# Reading a Nanobody Interface on NrdH-Redoxin, Variant by Variant

The target is NrdH-redoxin from Bacillales, possibly one domain of it: MKPSVKIYTISTCSDCHQAKRYFKEHQIDFIEYNCEDNPEYAEEVLRLTGMQTVPTIVIDDQVFVGFADNFKEITALLG
The starting binder is a nanobody, numbered sequentially along its chain: QVQLQESGGGLVQPGGSLRLSCAASGLTSDTDTIGWFRQAPGKEREFVAMINWRTGRTDYADSVKGRFTISRDNGKNTVYLQMDSLKPEDTAVYYCAAVLFLHSNSRSDSYWDSWGQGTQVTVSS

Predicted structure:
Amino acid sequence: MKPSVKIYTISTCSDCHQAKRYFKEHQIDFIEYNCEDNPEYAEEVLRLTGMQTVPTIVIDDQVFVGFADNFKEITALLG
Amino acid sequence: QVQLQESGGGLVQPGGSLRLSCAASGLTSDTDTIGWFRQAPGKEREFVAMINWRTGRTDYADSVKGRFTISRDNGKNTVYLQMDSLKPEDTAVYYCAAVLFLHSNSRSDSYWDSWGQGTQVTVSS
Repeated sequence: MKPSVKIYTISTCSDCHQAKRYFKEHQIDFIEYNCEDNPEYAEEVLRLTGMQTVPTIVIDDQVFVGFADNFKEITALLG
Repeated sequence: QVQLQESGGGLVQPGGSLRLSCAASGLTSDTDTIGWFRQAPGKEREFVAMINWRTGRTDYADSVKGRFTISRDNGKNTVYLQMDSLKPEDTAVYYCAAVLFLHSNSRSDSYWDSWGQGTQVTVSS
């Protein structure tokens, strides 16, 4: 069963680009929510984390604030 | 456009206290977080503390945890930095800053959108 992967981003976020590159290189399906496109996406990040932090990565029901800072945990979940 | 004005800096002895204020005008839905940075002579500007304007959630640099407290007054559009147990190492120009989206490297000053002019804090016997 493949995990559900969602990532909340903005266009200028280098850590967001690193996360998306990792997902693509490892054949991980993900849904990108660019917060610049729809303010509801930024509101969801605020509800999930208490701050509008990018990237916010949701794997199934686990929320990670930042990709590089959570690299070990994220890659352990995704294989 | 958010405009930020710091006040409350000054000269204080070691172990003393100061309260800095950051008055924010023009706050809009485009501001999520207000924070403080500081820059000592010859050093890079470093993160001190931040507070989410809507939720009140805070974060602190390790070097100031337990000594500094960031807070807000919603009725006055003002953020405060209460600085207790001051040390000579706290001597710096303190800057208030604002940002809409926190990058995972939010402690880097390059990601913050708006800045005040700075207020000098000097801790000296």

Every structure and every binding outcome below is computed, not measured in a laboratory.

## CDR1 and the middle of CDR2

The D32H variant of this binder is predicted to be a stronger binder than the starting design, which is the first running best. Position 32 lies in CDR1. The starting design has no reliable modelled pose, so D32's contacts are unknown, and H32 shows no steady contact of its own. The mutation replaces an acid with a largely neutral ring, but the contacts do not explain the gain. H32 is carried forward.

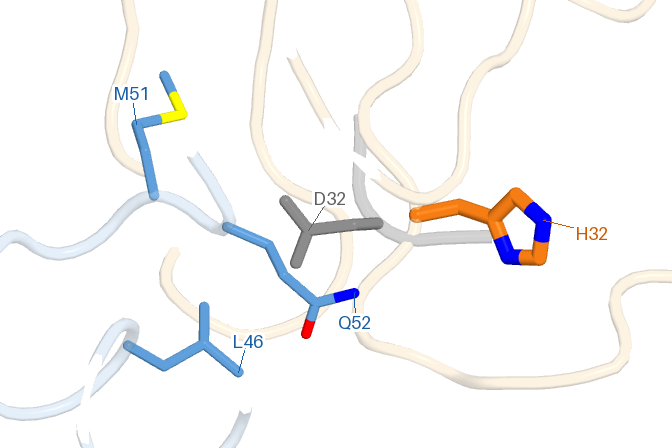
D32H in close-up, with the old side chain gray, the new one orange, and target residues L46, M51 and Q52 blue. Dashes in these pictures mark polar contacts in a single prediction; some don't hold up in repeat predictions, and the text doesn't count them.

Binding to the target is what is examined for the T55R variant, and the predicted result is a loss relative to the running best. In CDR2, the side chain of T55 hydrogen-bonds to the backbone of the target's G50 and rests against that glycine. With R55 the model finds no dependable pose. Arginine is much longer and carries a charge, so it probably cannot replace threonine in so close a contact. T55 stays.

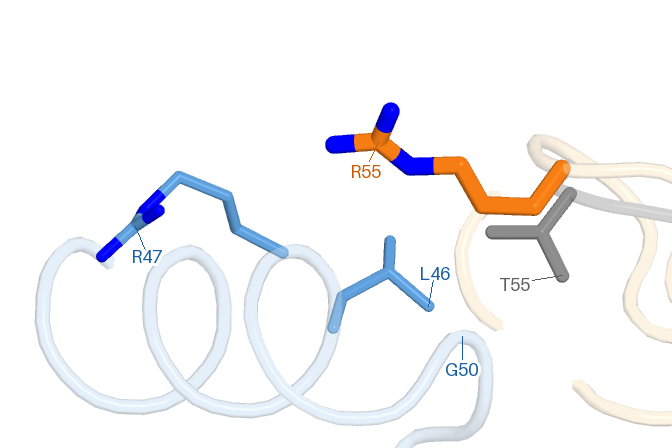
T55R in close-up, with target residues L46, R47 and G50.

With T55H in place, binding to the target is predicted to be far weaker than for the running best. The same hydrogen bond and the same packing on G50 are at stake, and again no pose can be trusted. Histidine can hydrogen-bond, so polarity alone does not seem to be enough; its bulkier ring is a likely problem. The running best keeps T55.

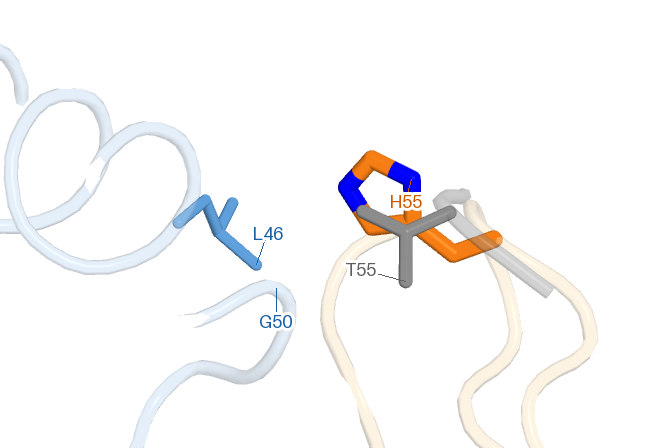
T55H in close-up, with target residues L46 and G50.

## CDR2 and CDR3 side by side

Shown here is this binder carrying T33M, T55L, R57W and F101Y, which by prediction falls far short of the running best in binding the target. In the running best, T33 of CDR1 only grazes M51. T55 holds G50, while R57 hydrogen-bonds through its side chain to the backbone of T49 and packs on G50 and M51. In CDR3, F101 sits against I10, C35, A42 and Q52. The variant yields no clear pose, so these contacts cannot be traced further. Leucine at 55 cannot make threonine's side-chain hydrogen bond, which may contribute, but the four mutations are not separated. None is kept.

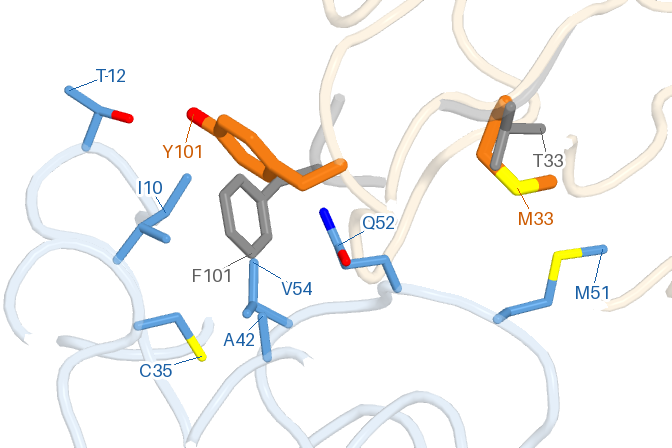
F101Y and T33M, with the variant laid onto the earlier design's pose, near target residues I10, T12, C35, A42, M51, Q52 and V54.

The R57K, S104N variant of this binder is predicted to be a stronger binder than the running best. K57 preserves what R57 did: the hydrogen bond to T49's backbone and the packing on G50 and M51. In CDR3, S104 hydrogen-bonds to the target's D15, whereas N104 packs on D15; both keep a backbone-to-backbone hydrogen bond with V54. F101 also gains packing on V54. Asparagine's larger polar side chain may suit the space beside D15, though the pair was tested together. K57 and N104 are carried forward.

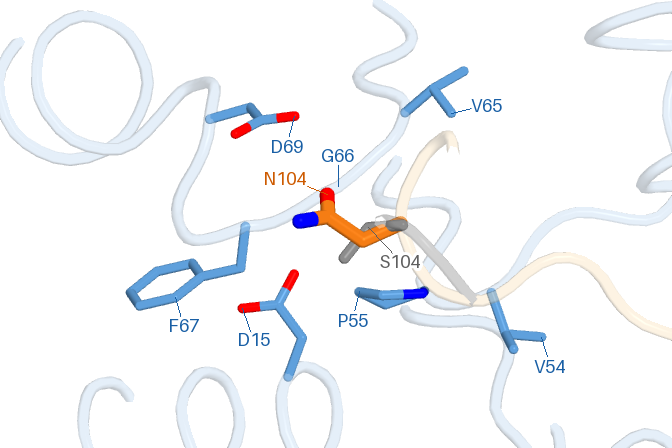
S104N in close-up, with target residues D15, V54, P55, V65, G66, F67 and D69.

Binding to the target is what is examined for the T58I, L100I variant, and the predicted result is a loss relative to the running best. Yet the listed contacts survive. Residue 58 in CDR2 still only brushes M51, and residue 100 in CDR3 still uses its backbone to hydrogen-bond to Q52. T31 even gains packing on Q52. The contacts therefore do not explain the loss, and the running best keeps T58 and L100.

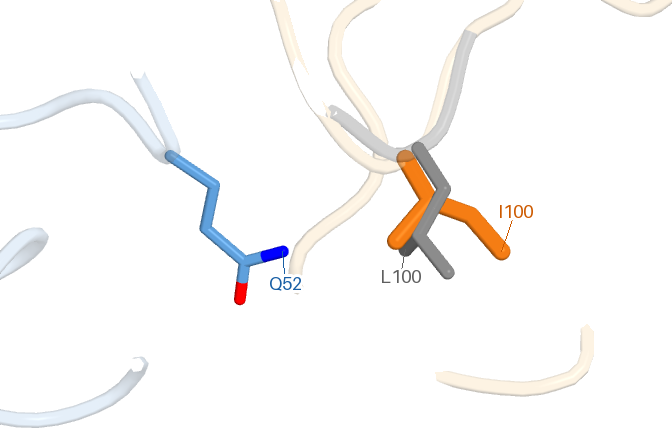
L100I in close-up, with target residue Q52.

With W112F in place, binding to the target is predicted to be about the same as for the running best. W112 is late in CDR3 and has no steady target contact, and neither does F112. Exchanging one aromatic side chain for another away from the interface plausibly matters little, although L102's packing on M51 is lost in this model. The running best is unchanged, with W112.

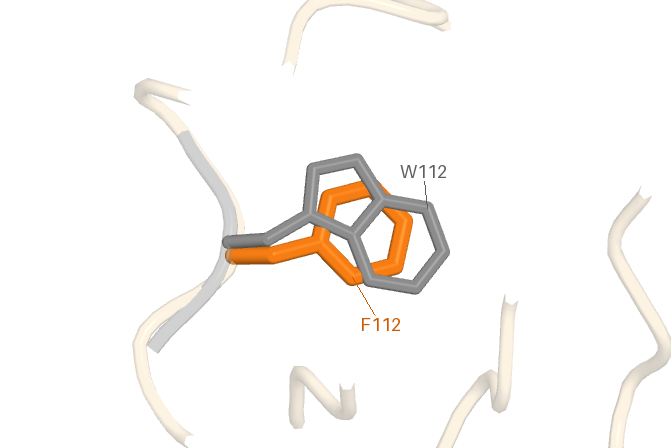
W112F in close-up, with no target residue near enough to be drawn.

Shown here is this binder carrying N52S and K57R, which is predicted to match the running best in binding the target. In CDR2, N52 lightly touches L46, G50, M51 and Q52, while the smaller S52 reaches only G50 and M51. R57 makes the same hydrogen bond to T49's backbone and the same packing as K57. H103 also gains packing on I10. Lysine and arginine are both long and positively charged, which fits their shared role. N52 and K57 remain in the running best.

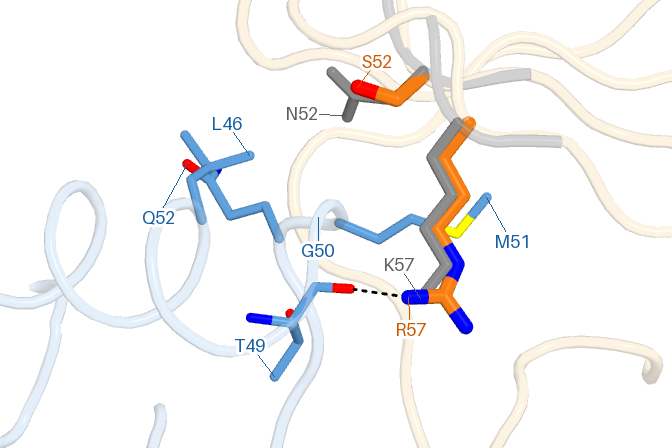
K57R and N52S in close-up, with target residues L46, T49, G50, M51 and Q52.

## The E43 and L46 side

The R54Y variant of this binder is predicted to be a far weaker binder than the running best. R54, in CDR2, forms a salt bridge with the target's E43. Y54 packs on L46 instead. The likely cost is the lost charge pairing, since neutral tyrosine cannot form a salt bridge. This is a single mutation, so the predicted loss belongs to it, at least in this background. R54 stays.

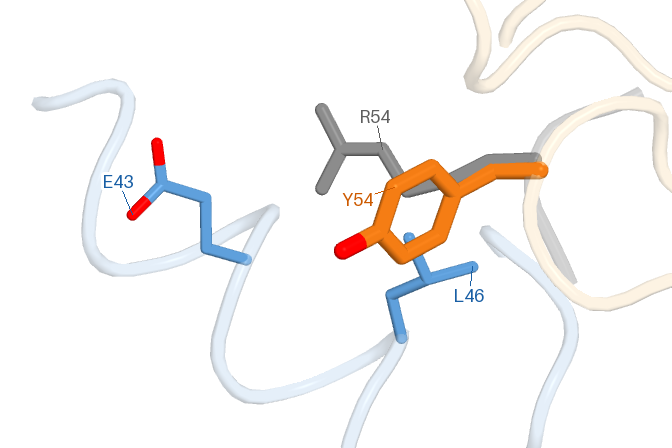
R54Y in close-up, with target residues E43 and L46.

Binding to the target is what is examined for the K57R, S106G variant, and the predicted result is a gain over the running best. R57 keeps the hydrogen bond to T49's backbone and the packing on G50 and M51. Residue 106, in CDR3, has no steady target contact as serine or as glycine. Glycine is more flexible, which could influence the loop, but the contacts do not show why the pair does better. R57 and G106 are carried forward.

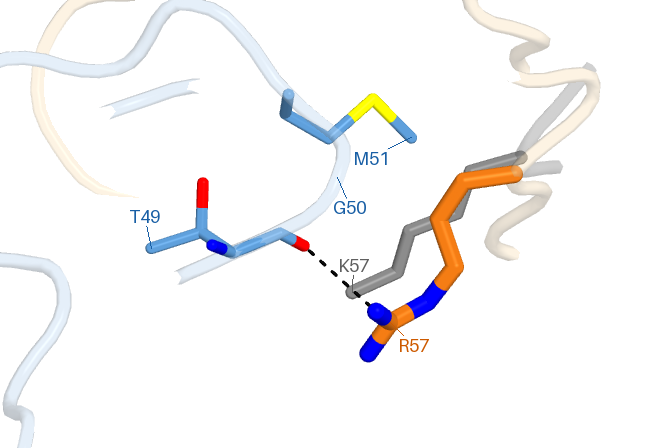
K57R in close-up, with target residues T49, G50 and M51.

With R54Y and L100K in place, binding to the target is predicted to be weaker than for the running best. Y54 loses the salt bridge with E43 and finds no steady contact in return. K100 keeps the backbone hydrogen bond to Q52. Nearby, H32 gains a hydrogen bond to Q52 and packing on it, while T31 loses its own hydrogen bond there. The missing charge pair is again a reasonable suspect, but the two mutations are not separated. R54 and L100 remain.

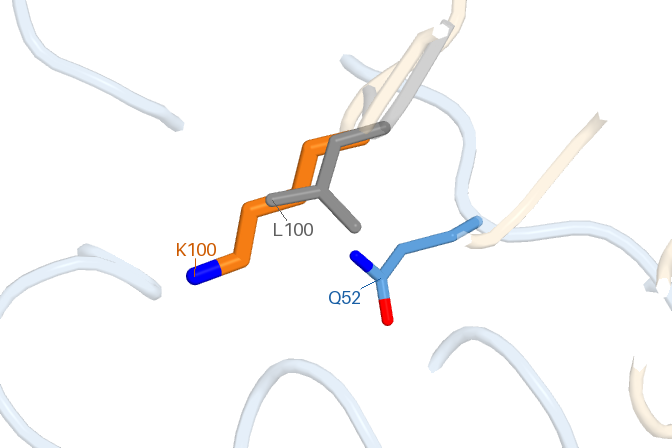
L100K in close-up, with target residue Q52.

Shown here is this binder carrying T33I, L100E, L102G and N104L, which by prediction binds the target far less well than the running best. Before the change, T33 grazes M51 and L100 bonds to Q52 through its backbone. L102 packs on M51 and T53 and pairs backbone to backbone with Q52 and V54, while N104 packs on D15 and pairs with V54. No reliable pose emerges afterwards. Glycine at 102 has no side chain to replace leucine's packing, a probable handicap, though blame cannot be divided among the four. All are dropped.

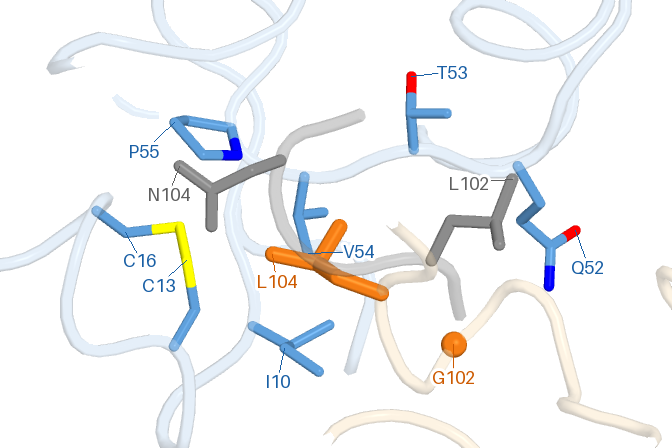
N104L and L102G, with the variant laid onto the earlier design's pose, near target residues I10, C13, C16, Q52, T53, V54 and P55.

The H32S, N52S, R54Y, Y111T variant of this binder is predicted to be a stronger binder than the running best. S32 now packs on Q52, where H32 had no steady contact. S52 still lightly touches L46, G50 and M51. Y54 gives up the salt bridge with E43 and packs on L46, while T111 drops Y111's faint contact with S14. L102 and N104 each gain a backbone hydrogen bond to T53, and T31 loses its hydrogen bond to Q52. Tyrosine against leucine is a plausible nonpolar contact, but R54Y alone was predicted harmful earlier, so only the combination earns credit. All four mutations are carried forward.

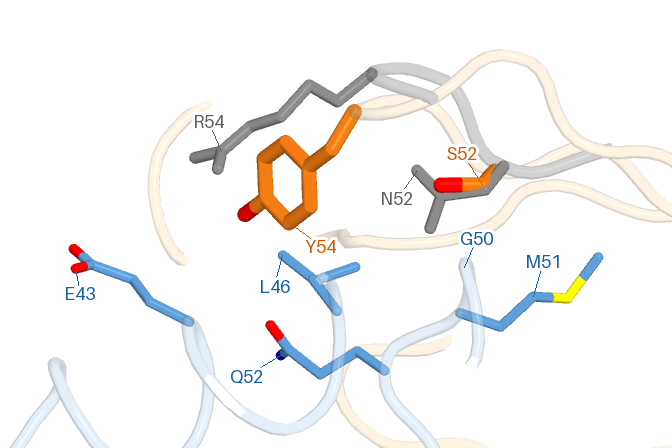
N52S and R54Y in close-up, with target residues E43, L46, G50, M51 and Q52.

## The CDR3 tip and its neighbors

Binding to the target is what is examined for the S32R, R57F variant, and the predicted result is a large loss relative to the running best. R32 loses the packing on Q52. F57 still packs on G50 and M51 but no longer hydrogen-bonds to T49's backbone, and phenylalanine's side chain has no polar group with which to do so. That probably hurts, even though T31 gains packing on L46 and a hydrogen bond to Q52. S32 and R57 stay.

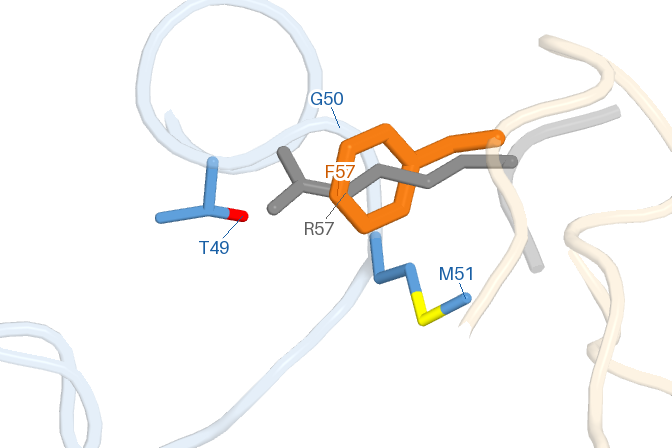
R57F in close-up, with target residues T49, G50 and M51.

With F101M and H103S in place, binding to the target is predicted to be far weaker than for the running best. F101 packs on I10, C35, A42, Q52 and V54, and H103 packs on C13. The variant has no trustworthy pose. Methionine is nonpolar but lacks an aromatic ring, so it may fill F101's place poorly; serine at 103 is also much smaller than histidine. The pair cannot be untangled, and both original residues remain.

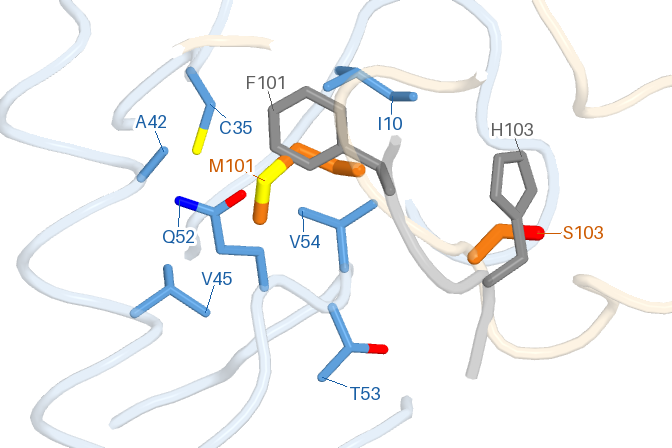
F101M and H103S in close-up, with target residues I10, C35, A42, V45, Q52, T53 and V54.

Shown here is this binder carrying L102E and H103N, which is predicted to underperform the running best by a wide margin in binding the target. L102 packs on M51 and T53 and hydrogen-bonds through its backbone to Q52, T53 and V54; H103 packs on C13. The model offers no firm pose for the variant. Glutamate would put a negative charge where leucine makes nonpolar contact with M51, a likely penalty, though H103N may share in it. L102 and H103 stay.

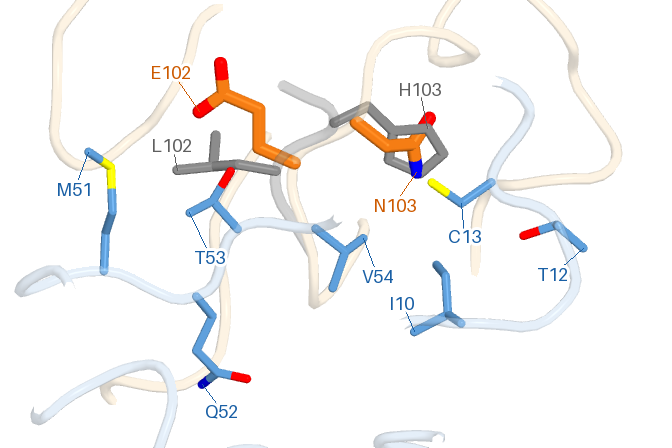
L102E and H103N in close-up, with target residues I10, T12, C13, M51, Q52, T53 and V54.

The S32N, F101W variant of this binder is predicted to be a weaker binder than the running best. N32 still packs on Q52, as S32 did. W101 keeps all of F101's contacts and adds V45 and T53. More contact does not bring better predicted binding here; tryptophan's greater bulk may fit less comfortably, but the contacts do not prove it. S32 and F101 are retained.

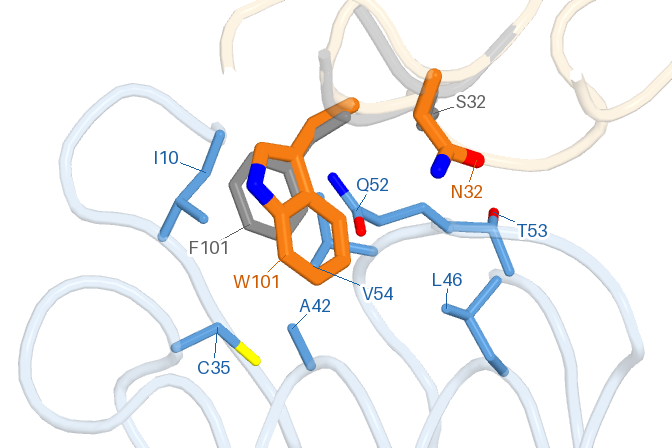
F101W and S32N in close-up, with target residues I10, C35, A42, L46, Q52, T53 and V54.

Binding to the target is what is examined for the S32D, L100R, F101D, N105H variant, and the predicted result is a large loss relative to the running best. At stake are S32's packing on Q52, L100's backbone bond to Q52, F101's packing, and N105's slight touch on D69. None can be followed, because no pose is convincing. Aspartate would place a charge among the nonpolar I10, A42 and V54, a probable problem, but four mutations changed together. None is kept.

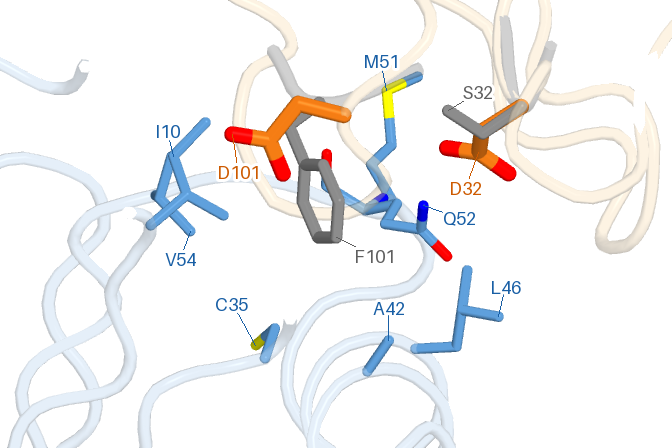
F101D and S32D, with the variant laid onto the earlier design's pose, near target residues I10, C35, A42, L46, M51, Q52 and V54.

With D59S, L100N, L102F and N105D in place, binding to the target is predicted to be far weaker than for the running best. D59 in CDR2 merely skims M51, and N105 does the same to D69. L100 and L102 contribute the backbone bonds already described, and L102 also packs on M51 and T53. The modelled pose is lost. D105 would bring a second negative charge near D69, which may not help, but no single mutation can be blamed. The running best stands.

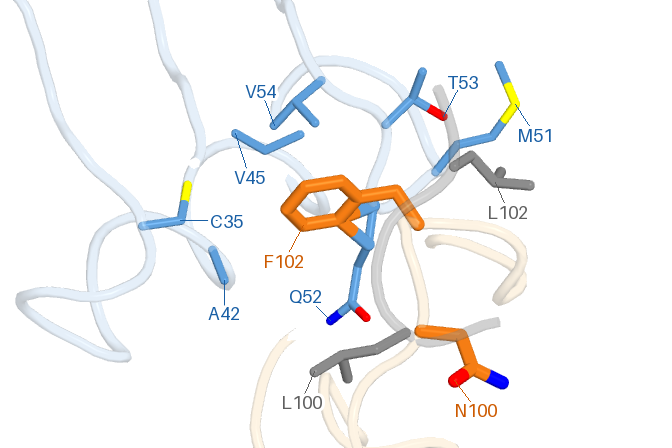
L102F and L100N in close-up, with target residues C35, A42, V45, M51, Q52, T53 and V54.

## The whole interface

The best design overall is the one reached with H32S, N52S, R54Y and Y111T, which also carries N104 and G106. Its predicted binding is far better than the starting design's, and its modelled interface is confident: QVQLQESGGGLVQPGGSLRLSCAASGLTSDTSTIGWFRQAPGKEREFVAMISWYTGRTDYADSVKGRFTISRDNGKNTVYLQMDSLKPEDTAVYYCAAVLFLHNNGRSDSTWDSWGQGTQVTVSS

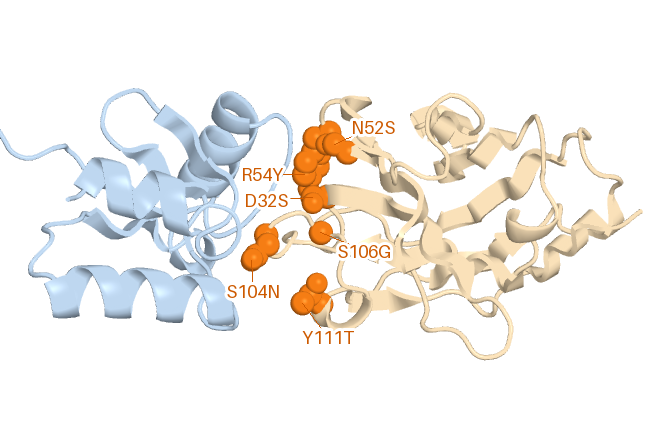
The whole final complex, with the target pale blue, the binder pale orange, and side chains that differ from the start shown as orange spheres.

What the predictions favor is a CDR3 laid along Q52, T53 and V54, with CDR2 holding T49 and G50. F101 is the nonpolar anchor against I10, C35, A42 and V54: tyrosine, methionine, tryptophan and aspartate all appeared in losing variants, though never alone. L102 calls for a medium-sized nonpolar side chain, with glycine, glutamate and phenylalanine losing in company. At 104, polar asparagine beside D15 is favored, and H103 is best left to pack on C13.

In CDR2, T55 should stay small and able to hydrogen-bond; arginine and histidine each lost there alone. Position 57 wants a long basic side chain, either lysine or arginine, rather than an aromatic one. Position 54 depends on context: arginine can pair with E43, while tyrosine on L46 succeeded only alongside other changes. At 32, serine sits in the best design, but its separate effect is unknown.

The changes to avoid are charge in F101's nonpolar surroundings, bulk at T55, and the loss of the hydrogen bond from position 57 to T49. Keeping a contact is no guarantee either, as the variants at 100 and 101 show.